User: The target is glutaredoxin from Halanaerobium: MSLIGKIKNMINQKKIIYSSEVCSDCQLAEKFFKNNKIDIEIKHIENQENRKELKKRHGKVLVPTIILGNDKFIGFEQNKDMIKKKLNL

The starting binder is an antibody Fv: VH: QVQLQQSGAELVKPGASVKLSCKASGYTFVILYIYWVKQRPGQGLEWIGEIYPGRGTTNFNEKFKSKATLTVDKSSSTAYMQLSSLTSEDSAVYYCTRDFTSDYWGQGTLVTVSA VL: DIQMTQSPASLSVSVGETVTITCRASENIGDELAWYQQKQGKSPQLLVYAADILDDGVPSRFSGSGSGTQYSLKINSLQSEDFGSYYCQHYKKNPLTFGGGTKLEIK

How does it sit?

Advisor: Every structure here is modeled, so each effect on binding is a prediction, not a measurement. Numbering is sequential along each chain.

Heavy-chain Val30, Ile31 and Leu32 rest against target Val22, Val63 and Val61. Aromatic and acidic residues from both chains meet a target helix bearing Arg51, Lys52, Lys55 and Lys56.

User: Heavy-chain Tyr52 hydrogen-bonds to target Ser20 and Glu46, and heavy-chain Phe100 lies against target Arg51, Lys52 and Lys55. Do p.Tyr52Arg and p.Phe100Trp strengthen binding?

Advisor: No, predicted binding gets far weaker, so the start remains the baseline. Arginine pairs with target Glu46 but approaches Arg51, while tryptophan misses Lys55. Charge repulsion and lost packing may both contribute.

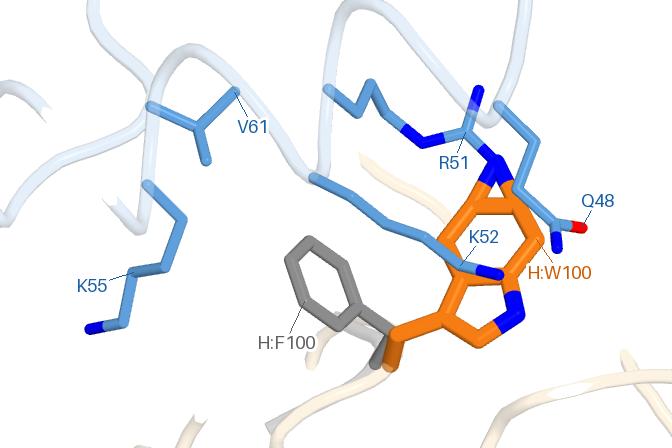
Heavy-chain p.Phe100Trp beside target Arg51, Lys52 and Lys55, with the old side chain gray, the new orange and target residues blue. The close-ups each come from a single predicted structure, whose polar contacts are dashed; the discussion ignores those that don't recur across predictions.

User: Heavy-chain Gly54 grazes target Val22; light-chain Tyr49 leans on target Lys55, which light-chain Asp55 only brushes. Tell me whether p.Gly54Ser, p.Tyr49Lys and p.Asp55Glu affect binding.

Advisor: They seem to: predicted binding weakens greatly. No reliable placement emerges, so contacts cannot explain this step.

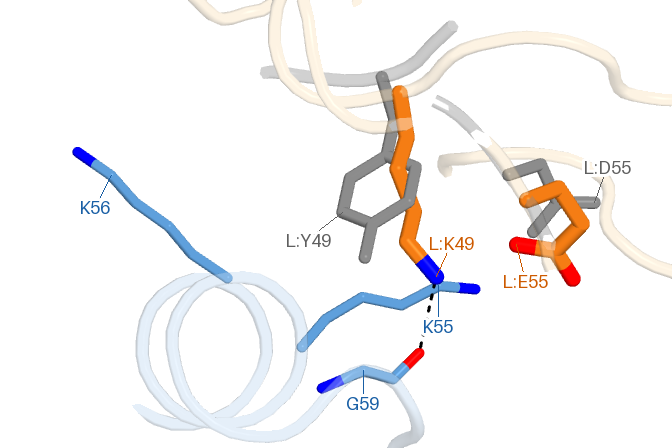
Light-chain p.Tyr49Lys and p.Asp55Glu with target Lys55, Lys56 and Gly59.

User: Heavy-chain Asp99 and light-chain Asp31 form salt bridges with target Arg51 and Lys56, respectively, and heavy-chain Phe100 covers the helix. Could you check whether p.Asp99Leu, p.Asp31Asn and p.Phe100Asp give the target a stronger partner than the baseline?

Advisor: No, a far weaker one is predicted. Its placement is uncertain, though removing two charge pairs and a ring is plausibly costly.

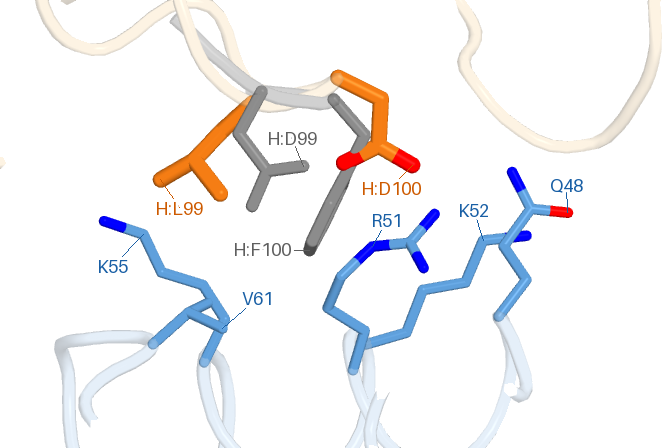
Heavy-chain p.Phe100Asp and p.Asp99Leu, overlaid on the earlier pose, near target Arg51, Lys52 and Lys55.

User: Heavy-chain Ile31 contacts target Val63, heavy-chain Gly54 skims target Val22, and light-chain Asp31 pairs with target Lys56. Do p.Ile31Val, p.Gly54Tyr and p.Asp31Gln strengthen binding?

Advisor: No, modeled binding gets weaker. Valine meets target Val22 and Ile45, and tyrosine meets Glu21 and Val22, but glutamine holds nothing steadily. Losing the salt bridge, plus heavy-chain contacts with target Val61 and Ser20, may outweigh those gains.

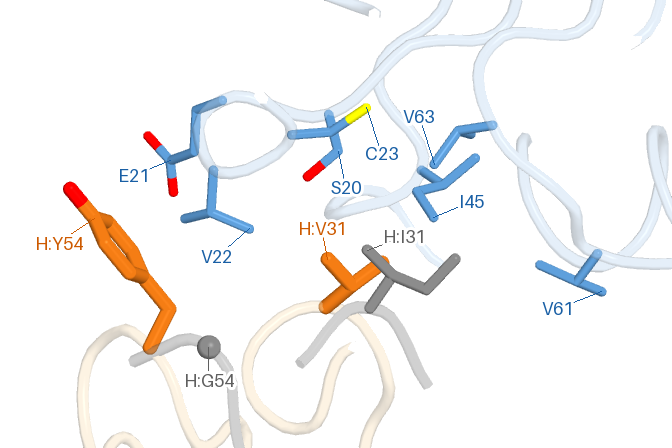
Heavy-chain p.Ile31Val and p.Gly54Tyr with target Glu21, Val22, Ile45 and Val63.

User: Heavy-chain Leu32 and Thr101 touch target Val61 and Lys55, respectively; light-chain Ala50 hardly reaches target Lys56. Tell me whether p.Leu32Met, p.Thr101Asp and p.Ala50Trp affect binding.

Advisor: They seem to: predicted binding improves, and this becomes the baseline. Methionine keeps target Val61, aspartate pairs with Lys55, and tryptophan lies against Lys52 and Lys56, hydrogen-bonding to the Lys52 backbone. Heavy-chain Ile31 gains a backbone hydrogen bond to target Arg51, though light-chain Asp31 loses its salt bridge. Lysines offer charged tips to acids and hydrocarbon stems to rings, which may explain the combined gain.

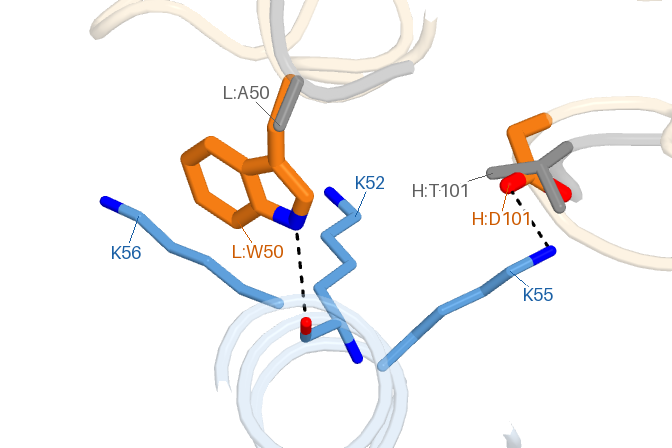
Light-chain p.Ala50Trp and heavy-chain p.Thr101Asp with target Lys52, Lys55 and Lys56.

User: Heavy-chain Tyr52 bonds to target Ser20 and Glu46; light-chain Tyr91 holds target Lys52 through packing and a backbone hydrogen bond. Could you check whether p.Tyr52Arg and p.Tyr91Leu make a stronger partner?

Advisor: No, a much weaker one is predicted. Arginine touches target Glu46 without either hydrogen bond, and leucine keeps only the backbone bond. Neither appears to replace what tyrosine supplies.

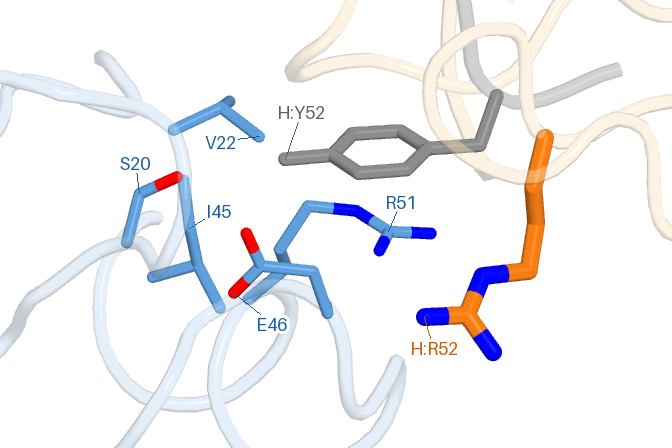
Heavy-chain p.Tyr52Arg with target Ser20, Glu46 and Arg51.

User: Heavy-chain Met32 touches target Val61, and heavy-chain Asp101 pairs with target Lys55. Do p.Met32Leu and p.Asp101Leu strengthen binding?

Advisor: No, computed binding gets weaker. The leucines touch the same partners, but position 101 loses its salt bridge, and heavy-chain Phe100 slips off target Lys55. That may explain the drop, although light-chain Asp55 now pairs with that lysine.

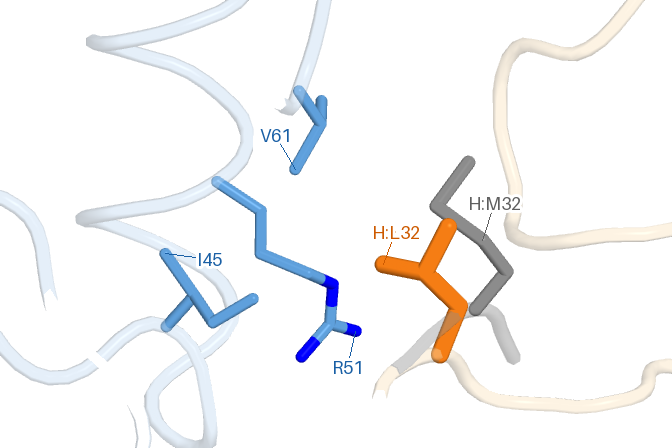
Heavy-chain p.Met32Leu with target Ile45, Arg51 and Val61.

User: Heavy-chain Phe100 spans target Arg51, Lys52 and Lys55, and heavy-chain Asp103 pairs with that last lysine. Tell me whether p.Phe100Tyr and p.Asp103Arg affect binding.

Advisor: They seem to: modeled binding weakens sharply. Tyrosine preserves the ring contacts. Arginine hydrogen-bonds to the target Gly59 backbone but sits near Lys55 and Lys60, probably trading attraction for repulsion.

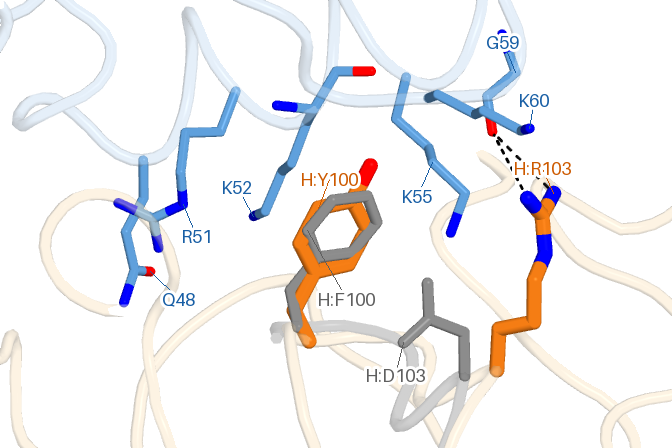
Heavy-chain p.Phe100Tyr and p.Asp103Arg with target Arg51, Lys55, Gly59 and Lys60.

User: Heavy-chain Ile31 contacts target Val63 and Arg51, while heavy-chain Arg55 and Asp103 pair with target Glu21 and Lys55. Could you check whether p.Ile31Pro, p.Arg55Leu and p.Asp103Glu make a stronger partner?

Advisor: No, a far weaker one is expected. Proline keeps target Val63 but loses the backbone bond to Arg51, leucine meets Val22, and glutamate pairs with Lys55 and Lys60. Proline may distort the loop, but this step cannot isolate that.

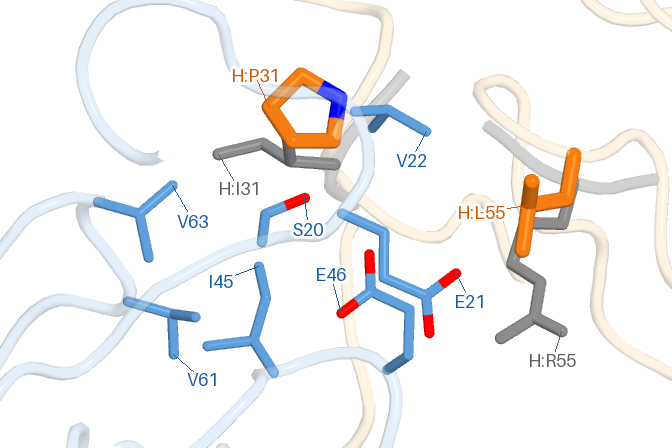
Heavy-chain p.Ile31Pro and p.Arg55Leu with target Glu21, Val22 and Val63.

User: Heavy-chain Tyr35 hydrogen-bonds to target Gln48, and heavy-chain Arg55 pairs with target Glu21. Do p.Tyr35Leu and p.Arg55Trp strengthen binding?

Advisor: Yes, they strengthen predicted binding, and both join the baseline. Leucine makes no lasting target contact, while tryptophan rests against target Glu21 and Glu46, and heavy-chain Ile31 reaches target Ile45. Broader packing may outweigh the lost polar contacts, though neither edit can be credited alone.

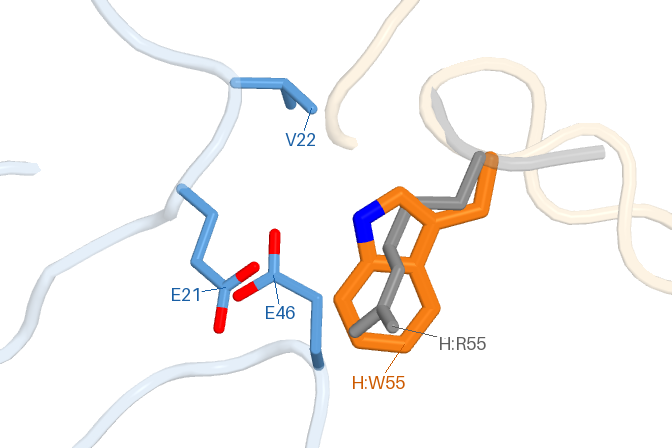
Heavy-chain p.Arg55Trp with target Glu21, Val22 and Glu46.

User: Heavy-chain Ile31 now contacts target Ile45, Val63 and Arg51, and heavy-chain Tyr33 lies against target Gln48 and Arg51. Tell me whether p.Ile31Val and p.Tyr33Arg affect binding.

Advisor: They seem to: predicted binding weakens greatly. The complex has no dependable arrangement, so repulsion between the new arginine and target Arg51 is only a guess.

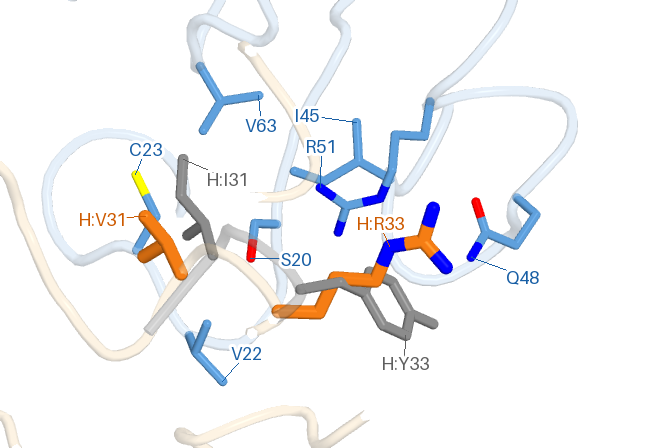
Heavy-chain p.Ile31Val and p.Tyr33Arg, overlaid on the earlier pose, near target Ile45, Gln48, Arg51 and Val63.

User: Heavy-chain Tyr52, Gly54 and Asp101 respectively bond to target Glu46, graze Val22 and pair with Lys55. Could you check whether p.Tyr52Asp, p.Gly54Ser and p.Asp101Ala make a stronger partner?

Advisor: No, a far weaker one is predicted, with no trustworthy placement. An acid facing target Glu46 and a missing salt bridge are possible causes.

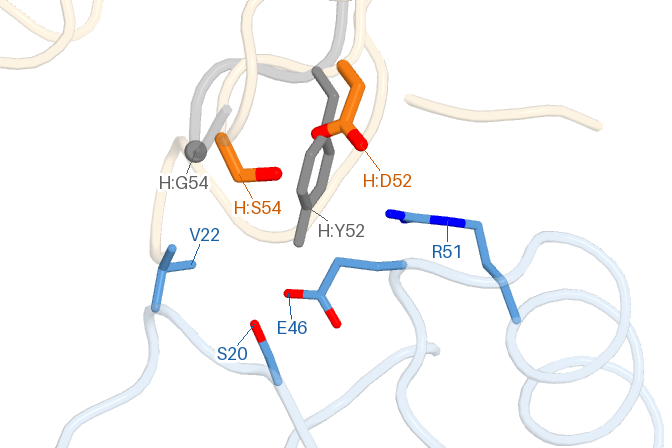
Heavy-chain p.Tyr52Asp and p.Gly54Ser with target Ser20, Val22 and Glu46.

User: Heavy-chain Val30 contacts target Val22, heavy-chain Tyr33 contacts target Gln48 and Arg51, and light-chain Ile53 brushes target Lys56. Do p.Val30Thr, p.Tyr33Phe and p.Ile53Arg strengthen binding?

Advisor: No, modeled binding gets much weaker. Phenylalanine keeps the ring contacts and arginine bonds to the target Lys56 backbone, but threonine scarcely reaches Val22. Light-chain Trp50 and Tyr91 also loosen their hold on target Lys52, so the cost may be spread out.

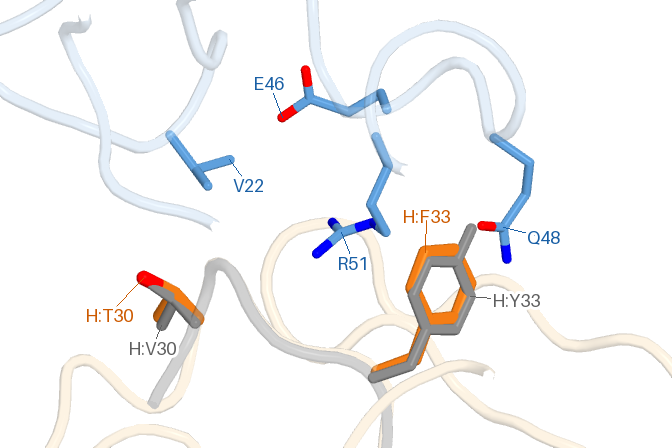
Heavy-chain p.Tyr33Phe and p.Val30Thr with target Val22, Gln48 and Arg51.

User: Heavy-chain Ile31 and Tyr33 together cover target Ile45, Val63, Gln48 and Arg51; light-chain Lys92 grazes target Lys52. Tell me whether p.Ile31Val, p.Tyr33Asp and p.Lys92Glu affect binding.

Advisor: They seem to: computed binding weakens sharply. Valine keeps only target Val63, aspartate pairs with Arg51, and glutamate stays peripheral. The new salt bridge apparently cannot repay the lost contacts.

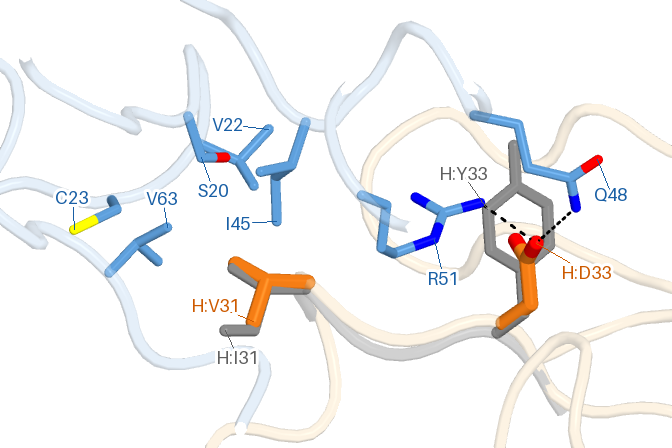
Heavy-chain p.Ile31Val and p.Tyr33Asp with target Ile45, Arg51 and Val63.

User: Heavy-chain Ile31 nestles against target Ile45 and Val63, and light-chain Tyr91 against target Lys52. Could you check whether p.Ile31Leu and p.Tyr91Asp make a stronger partner?

Advisor: No, a far weaker one is predicted. Both keep their backbone hydrogen bonds, but leucine loses target Ile45, and aspartate trades packing for a salt bridge with Lys52. Shape may matter more than added charge here.

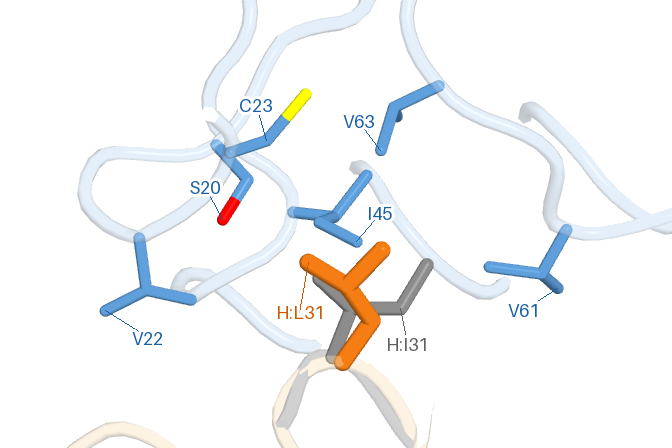
Heavy-chain p.Ile31Leu with target Ile45, Val61 and Val63.

User: Heavy-chain Val30 touches target Val22, while heavy-chain Asp103 and light-chain Asp56 pair with target Lys55 and Lys60. Do p.Val30Ile, p.Asp103Tyr and p.Asp56Asn strengthen binding?

Advisor: No, predicted binding gets far weaker. Isoleucine retains target Val22, but neither tyrosine nor asparagine makes a stable contact. The lost salt bridges are a likely cause.

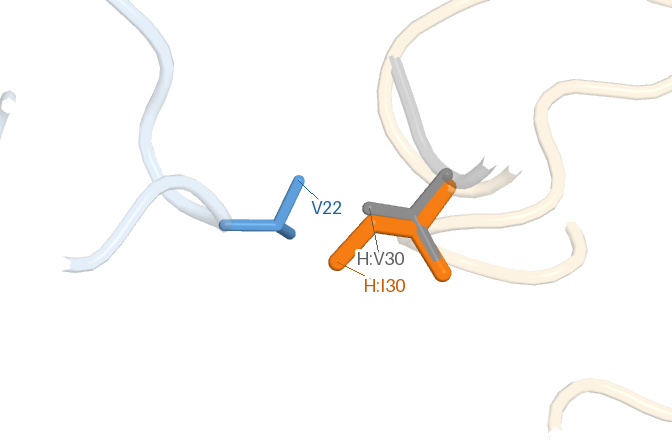
Heavy-chain p.Val30Ile with target Val22.

User: Heavy-chain Tyr52 hydrogen-bonds to target Glu46, and heavy-chain Asp99 pairs with target Arg51. Tell me whether p.Tyr52Leu and p.Asp99Ile affect binding.

Advisor: They seem to: modeled binding weakens greatly. Leucine touches target Glu46 without bonding, and isoleucine only skims Lys55 and Val61. Heavy-chain Trp55 picks up a hydrogen bond to target Glu46, apparently too little to compensate.

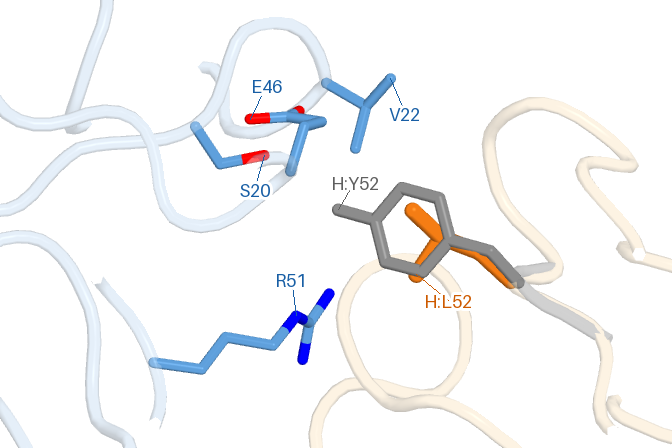
Heavy-chain p.Tyr52Leu with target Ser20, Glu46 and Arg51.

User: Heavy-chain Tyr52 holds target Glu46, and light-chain Tyr49 and Tyr91 lean on target Lys55 and Lys52. Could you check whether p.Tyr52Gln, p.Tyr49Met and p.Tyr91His make a stronger partner?

Advisor: No, a much weaker one is predicted. Glutamine and methionine find no steady partner, and histidine keeps only the backbone bond to target Lys52. Lost aromatic packing probably contributes.

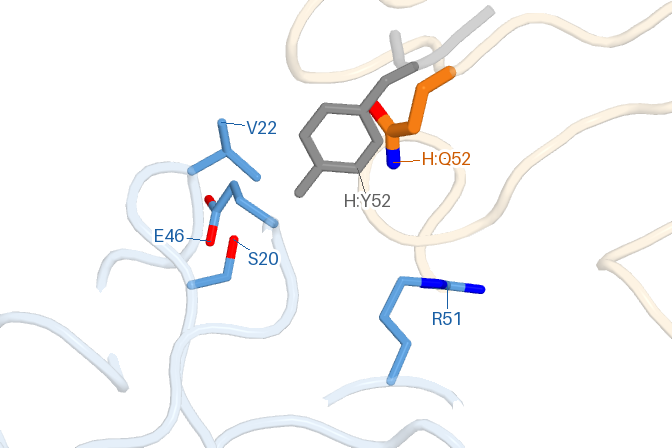
Heavy-chain p.Tyr52Gln with target Ser20, Glu46 and Arg51.

User: Which design comes out best?

Advisor: The one carrying heavy-chain p.Leu32Met, p.Tyr35Leu, p.Arg55Trp and p.Thr101Asp with light-chain p.Ala50Trp. It has a confidently modeled interface and is predicted to bind far better than the start.

Its sequence is: VH: QVQLQQSGAELVKPGASVKLSCKASGYTFVIMYILWVKQRPGQGLEWIGEIYPGWGTTNFNEKFKSKATLTVDKSSSTAYMQLSSLTSEDSAVYYCTRDFDSDYWGQGTLVTVSA VL: DIQMTQSPASLSVSVGETVTITCRASENIGDELAWYQQKQGKSPQLLVYWADILDDGVPSRFSGSGSGTQYSLKINSLQSEDFGSYYCQHYKKNPLTFGGGTKLEIK

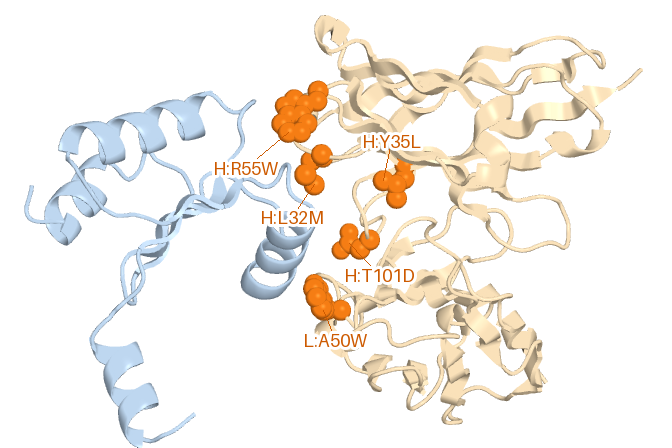
The whole final complex, with the target pale blue, the binder pale orange and side chains that differ from the start as orange spheres.

User: What does this target want from a binder?

Advisor: Because edits come in groups, preferences at single positions are inferences. The predictions favor acids facing the target's positive charges: heavy-chain Asp99 for Arg51, heavy-chain Asp101 and Asp103 for Lys55, light-chain Glu32 for Lys52 and light-chain Asp56 for Lys60. They also favor rings along the helix, at heavy-chain Tyr33 and Phe100 and light-chain Tyr49, Trp50 and Tyr91.

On the target's loops, they favor hydrophobic heavy-chain Val30, Ile31 and Met32 against target Val22, Ile45, Val61 and Val63, with aromatic heavy-chain Tyr52 and Trp55 around target Glu46. They disfavor positive charges near target Arg51 or Lys55, removing the paired acids, reshaping heavy-chain Ile31, and giving up well-seated tyrosines, even for a new salt bridge.